Mutating a nanobody against a HicA family toxin

The starting design is a nanobody that sits with all three CDR loops against its target, a type II toxin-antitoxin system HicA family toxin from Lactobacillaceae.

Target: MIKISSVEKLKAKFFKNPVAKDLKFNDAKKLLISYGCKLQNNSGGSHYAVTHINHSDTLILPKHTVPLKRYNIKQIRDFISDIENAEEEK

Starting nanobody: EVQLAESGGGLVEPGGSLRLSCAASGRTSSINYLGWGRQAPGKQRELVATINSQGDADYVDSVKGRFTISRDNAKNTVYLQMNSLKPEDTAVYYCNAIRVLRTGSLDISWGQGTQVTVSS

Predicted structure:
């Protein structure tokens, strides 16, 4: 079975309200990669820089074993929305 | 709108190989996956292979080890290398672009299709 279903479930979960409390870094990584983002740990610490060719800003996400905070989820939503909207404005 | 243009289909003997190509243009930055599906006579269309922007591929079990999907991000082109072809691989092969909607549903755009026939 082709594994598109995990991204389907993740996207729905990242955008549903109230903000889910059990989404983790690897969940965000899977979703962001499906949009063509790159994730790099340039400093060697616990934080990753998220970039996209069509987005001038960099999103910083913590890699921890605990779930992502509400503000990280909202940042991810905004980053994805910006990518989607940039294509529509060409 | 995304435009998808396939090529590379044909007639081949069992055990042979074909390479399909598909160029994607238009609104491509919101596409989560590029891929291939197929529809055999009298059957429903099925997904065959998908690939994300990082090159991570996934396949239906019936083609694993025989088919390889790849992409050239600079050209927005996706390829399907089909080896060890069997008569049951006979189908119209469609390029697709898959967007995952915020509801978790898929929005799939399909190309025109290219016929692959595996017959002695």
């Amino acid at each position: 079975m082709i594994k598109i279903s995990s991204v389907e479930k993740l996207k729905a979960k990242f955008f549903k309200n109230p903000v889910a409390k059990d989404l983790k870094f690897n969940d965000a990584k899977k979703l962001l990669i499906s949009y063509g983002c790159k994730l790099q740990n340039n400093s060697g610490g616990s934080h990753y820089a998220v970039t996209h060719i069509n987005h001038s800003d960099t999103l910083i996400l913590p890699k921890h074993t605990v779930p992502l905070k509400r503000y990280n989820i909202k940042q991810i939503r905004d980053f994805i929305s910006d990518i989607e909207n940039a294509e529509e404005e060409k | 709108e995304v435009q998808l243009a396939e090529s590379g289909g044909g007639l081949v003997e069992p055990g042979g190989s074909l390479r399909l190509s598909c160029a994607a243009s238009g609104r491509t930055s919101s596409i989560n996956y590029l891929g291939w599906g197929r529809q055999a006579p009298g059957k429903q269309r099925e997904l065959v292979a998908t690939i994300n922007s990082q090159g991570d591929a996934d396949y239906v079990d019936s083609v694993k080890g025989r088919f390889t999907i790849s992409r050239d991000n600079a050209k927005n082109t996706v390829y399907l290398q089909m080896n060890s072809l069997k008569p049951e691989d006979t189908a119209v092969y469609y390029c697709n672009a898959i967007r995952v909607l915020r509801t978790g549903s898929l929005d799939i755009s399909w190309g025109q299709g290219t016929q692959v026939t595996v017959s002695s």

All structures and effects described here are computed predictions, not measurements. Residues are numbered sequentially along each chain, not by an antibody scheme.

In CDR1, Arg27, Thr28 and Ser29 gather around target Glu87, while Asn32 hydrogen-bonds to target Ser34. In CDR2, Ser53 and Gln54 bond to the target backbone around Gly36. In CDR3, Val100 rests against target Val7, Glu8 and Lys11, and Arg102 forms a salt bridge with target Glu84. The binder's Tyr33, Thr50 and Leu106 surround target Ile4. Each variant is made from, and compared with, the best design so far, called the template.

S29R+L101Y gives a large predicted loss. Binder Ser29 hydrogen-bonds to target Glu87, whereas Leu101 only grazes target Lys11. The variant cannot be placed reliably, so its contacts are unknown, though either larger side chain might crowd the interface.

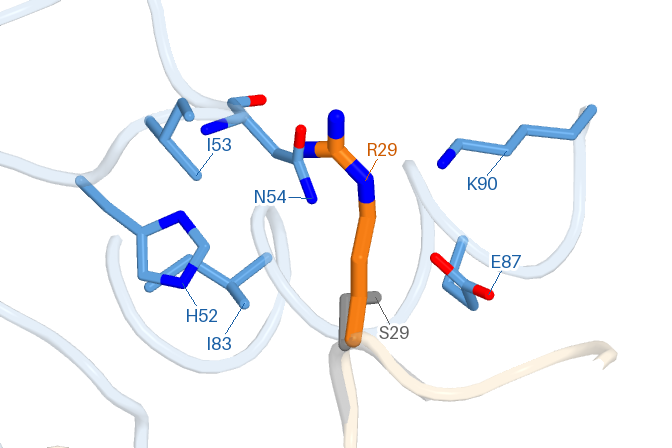
S29R on the template's pose, with the old side chain gray, the new one orange, and target residues including His52 and Glu87 blue. Each close-up shows one of several predicted models, with close polar atoms joined by dashes; the description keeps to bonds found in a majority of the models.

S29G+V100L is predicted to bind far worse. Glycine removes the hydroxyl facing target Glu87, and leucine enlarges a side chain already against target Val7, Glu8 and Lys11. No dependable pose emerges, and the two effects cannot be separated.

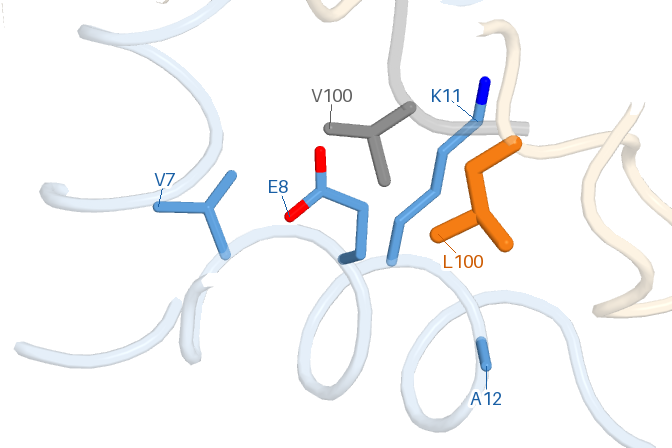
V100L beside target Val7, Glu8, Lys11 and Ala12.

D58R+L106M also brings a large predicted loss. Binder Asp58 lies against target Ile2 and bonds to the backbone of Lys3, while binder Leu106 touches target Ile4 and Glu8. Reversing a charge or replacing a branched side chain could disturb this patch, but the new arrangement is uncertain.

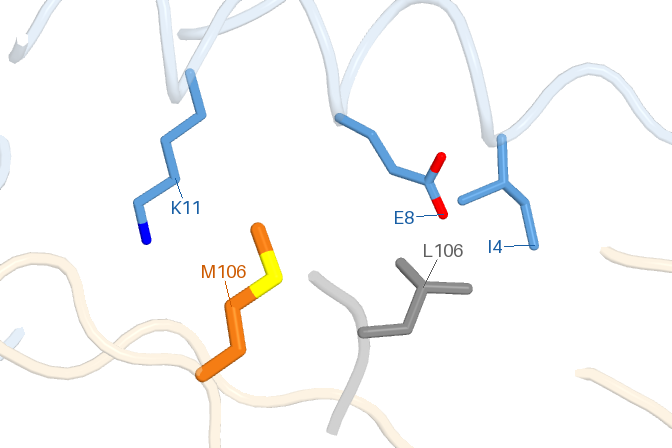
L106M on the template's pose, near target Ile4, Glu8 and Lys11.

With N52D+L101G, the nanobody is predicted to bind worse. Its Asn52 and Leu101 only brush target Ile33 and Lys11, respectively, and the variant has no clear placement, so contacts do not explain the result.

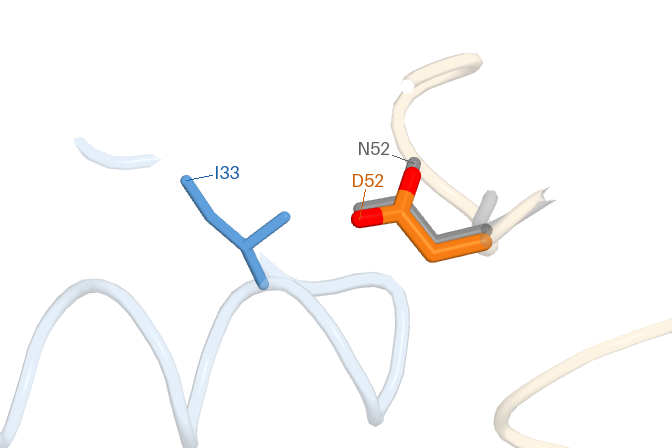
N52D on the template's pose, next to target Ile33.

L101F+R102N produces a large predicted loss. Besides its salt bridge, binder Arg102 bonds to target Ser81 and lies along Lys11 and Phe15. Short, neutral asparagine probably cannot replace it, although the pose is unresolved and the phenylalanine may contribute.

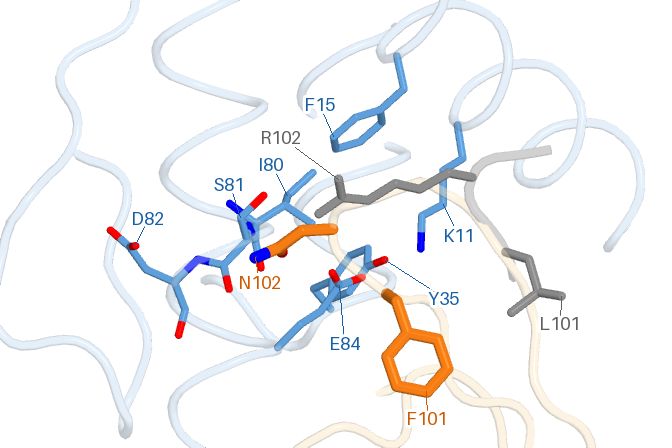
L101F+R102N on the template's pose, with target residues including Lys11, Phe15, Ser81 and Glu84.

D56W+G104V is predicted to bind much worse. Binder Asp56 has no consistent partner, and Gly104 only skims target Glu8 and Ala12, so lost contacts explain little. Valine might restrict the CDR3 backbone, but there is no trustworthy pose to confirm this.

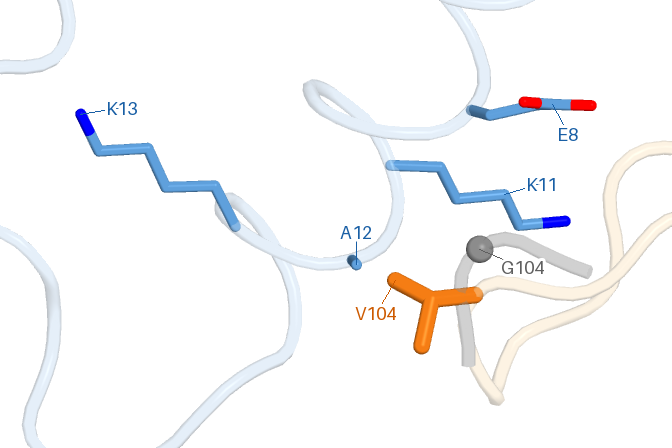
G104V on the template's pose, near target Glu8, Lys11, Ala12 and Lys13.

For Y33F+R102P, the predicted loss is again large. Phenylalanine keeps the ring that meets target Ile4 and Val7 but drops its hydroxyl. Proline removes the charge paired with target Glu84 and constrains the loop. It seems the harsher change, though the variant's position is unclear and neither mutation is isolated.

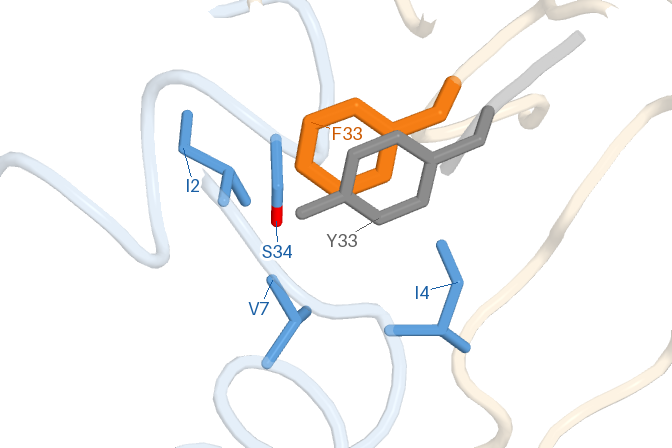
Y33F among target Ile2, Ile4, Val7 and Ser34.

S53D+D58F is predicted to bind far worse. Both original residues hydrogen-bond to the target backbone, Ser53 at Ile33 and Gly36, and Asp58 at Lys3. Aspartate lacks serine's donor hydroxyl and phenylalanine has no polar side-chain group, which may be why no convincing pose appears.

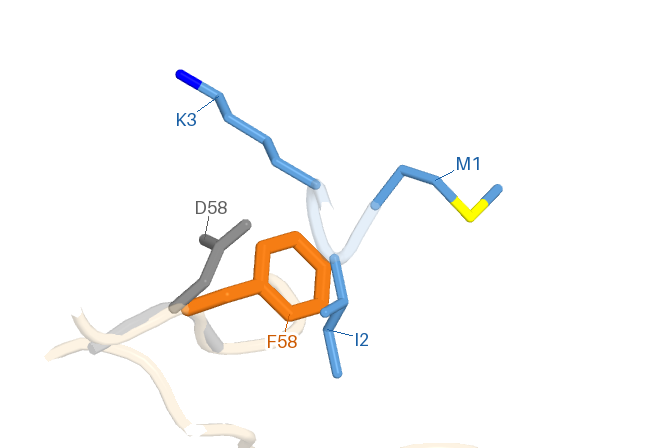
D58F on the template's pose, beside target Met1, Ile2 and Lys3.

Y59W+V100A leads to a large predicted loss. Binder Tyr59 hardly reaches target Met1 and Ile2, whereas Val100 sits against target Val7, Glu8 and Lys11. Alanine may leave a gap, or tryptophan may fit poorly. The new contacts are too uncertain to decide.

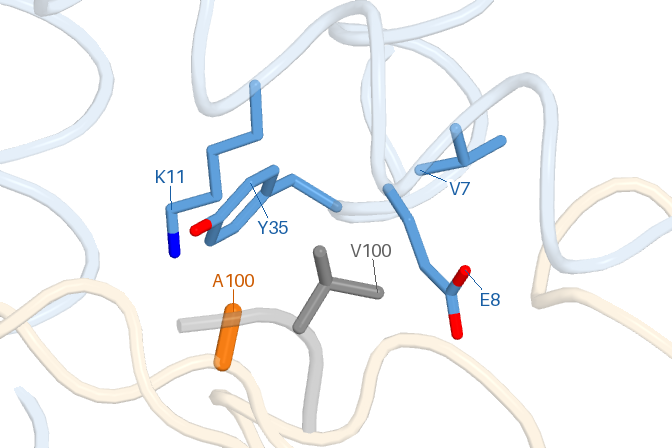
V100A on the template's pose, with target Val7, Glu8, Lys11 and Tyr35.

S29G+N32S gives a large predicted gain and becomes the template. The pose shifts, and the backbone of binder Gly29 now bonds to target His52 and Glu87. Binder Ser32 still touches target Ser34, without the asparagine's hydrogen bonds. Binder Ser30, Leu47 and Asn52 gain packing against target Glu87, Ile2 and Ile33, respectively. Meanwhile binder Thr28 loses its bond to Glu87, and Val100 moves from target Val7 and Glu8 to Ser34 and Tyr35.

Smaller side chains plausibly let CDR1 settle differently. Since S29G fares badly alongside V100L, glycine here does not guarantee a gain.

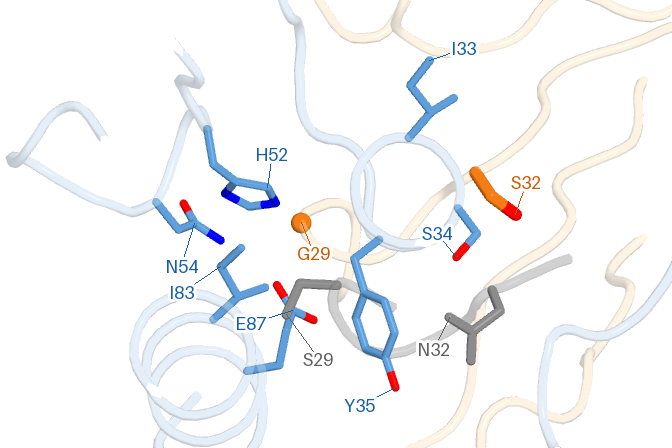
S29G+N32S with target residues including Ser34, His52 and Glu87.

On this template, G29R+R102I is a large predicted loss. Binder Arg102 now pairs with both Glu84 and Glu88 of the target and bonds to Asn85, which an isoleucine side chain cannot do. Arginine at binder position 29 may also obstruct the backbone's close approach. Either could account for the lack of a reliable pose.

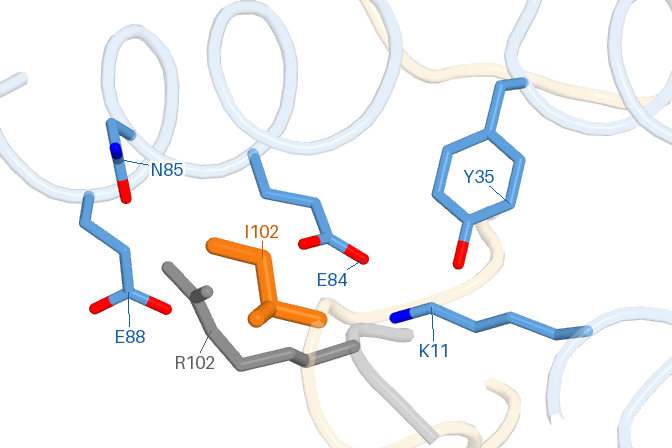
R102I on the template's pose, near target residues including Glu84, Asn85 and Glu88.

I98G+V100L is predicted to bind better, and both mutations are carried forward. Binder Leu100 keeps the contacts with target Ser34 and Tyr35 and also reaches Val7. Gly98 gives up the isoleucine's contact with target Ile4. Elsewhere, binder Arg27 gains packing on target Glu87, while Leu106 leaves target Ile4 and Ser5. V100L is part of a large loss on the starting design, so its longer reach may suit only the shifted pose, or may depend on Gly98.

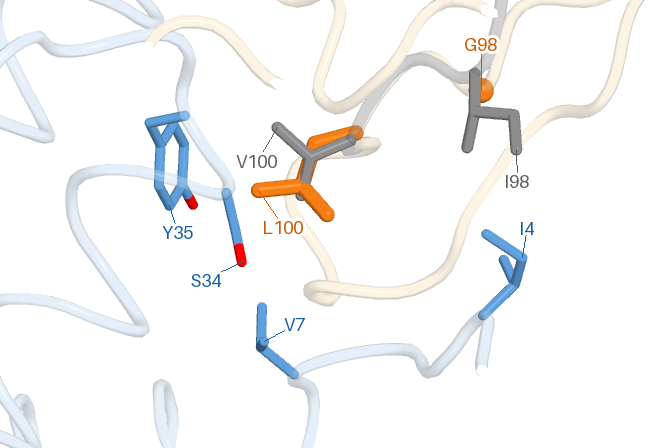
I98G+V100L with target Ile4, Val7, Ser34 and Tyr35.

S32N+S53T causes a large predicted loss. In the template, binder Ser32 bonds to the backbone of target Ser34, and binder Ser53 sits against target Gly36 while bonding to the backbone of Cys37. Both replacements are polar but larger, suggesting limited room, although the variant's own contacts are unresolved.

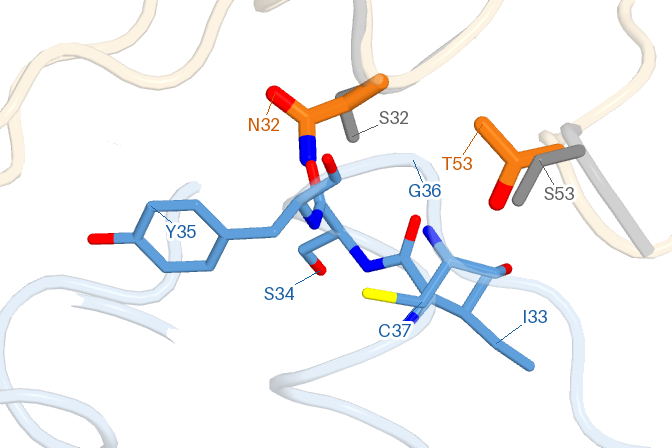
S32N+S53T on the template's pose, along target Ile33 through Cys37.

S53V+T103L is predicted to bind worse. Binder Val53 touches target Gly36 and Cys37 but loses serine's hydrogen bond, while position 103 stays at the margin of target Glu8 and Lys11. Binder Arg27 also loses its bond to the backbone of target Glu87. New contacts from binder Arg102 to target Tyr35 and from Leu106 to target Ser5 apparently do not compensate.

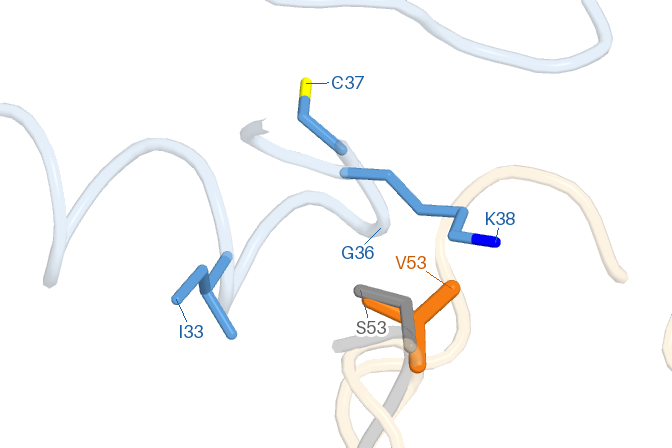
S53V beside target Ile33, Gly36, Cys37 and Lys38.

R27L+S105G results in a large predicted loss. Binder Arg27 lies against target Glu87 and bonds to its backbone, whereas leucine finds no lasting partner. Gly105 keeps little of serine's contact with target Glu8. Binder Leu106 regains target Ile4, but Thr50 loses target Ile2. Both mutations remove contacts, so both may matter.

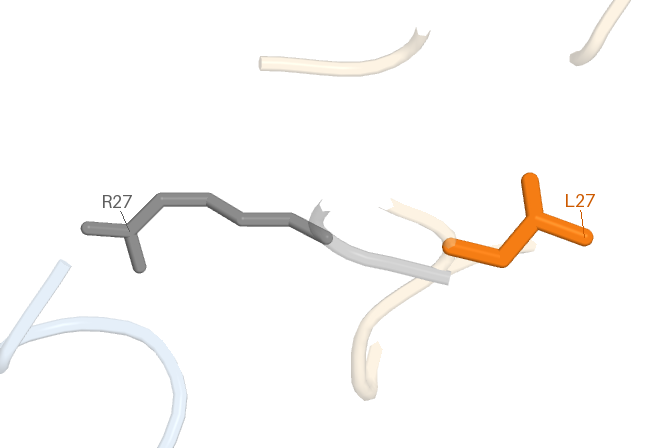
R27L with the template laid onto the variant's pose, and no target residue near enough to draw.

Y33I+T103L is predicted to bind much worse. Binder Tyr33 rests on target Ile4, while Thr103 scarcely meets target Glu8 and Lys11. T103L also appears in a milder loss that retains a defined pose, which this variant lacks, so losing the aromatic ring is the likelier cause.

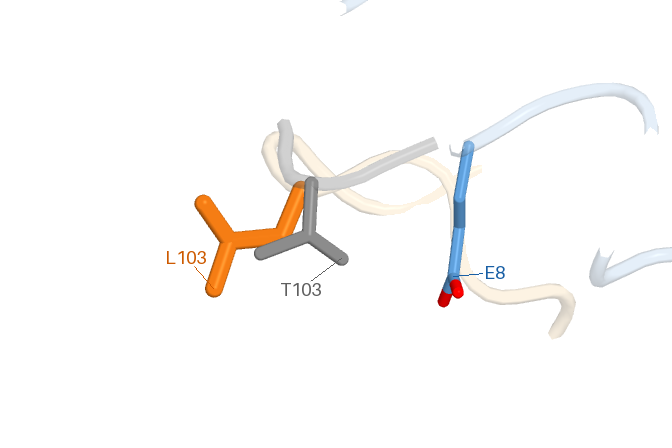
T103L near target Glu8.

The best design carries S29G+N32S+I98G+V100L. It is predicted to bind far better than the start, with moderate confidence in the modelled interface.

Final nanobody: EVQLAESGGGLVEPGGSLRLSCAASGRTGSISYLGWGRQAPGKQRELVATINSQGDADYVDSVKGRFTISRDNAKNTVYLQMNSLKPEDTAVYYCNAGRLLRTGSLDISWGQGTQVTVSS

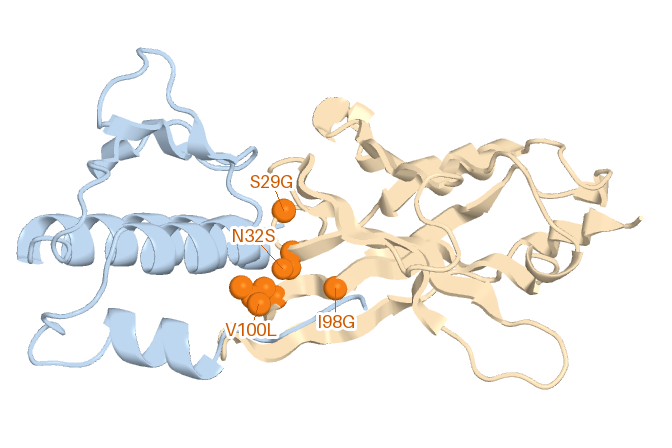
The final complex, with the target pale blue, the binder pale orange, and side chains that differ from the start as orange spheres.

The predictions favor a binder that meets the target's acidic patch of Glu84, Glu87 and Glu88 with arginines at positions 27 and 102. They favor small residues where the chains come close: Gly29 for backbone bonds to target His52 and Glu87, and Ser32 and Ser53 for bonds to the target backbone at Ser34 and Cys37. Binder Gln54 extends that bonding to target Leu39. Hydrophobic packing comes from binder Leu100 against target Val7 and Tyr35, Tyr33 against target Ile4, and framework Leu47 and Val60 against target Ile2. The small Gly104 and Ser105 hold CDR3 against target Val7 and Glu8.

The predictions disfavor variants that remove either arginine, add bulk at binder positions 29, 32 or 104, replace Ser53, or take the ring from position 33. Because every variant changes two residues, these preferences are inferences, and a side chain that suits one pose may not suit another.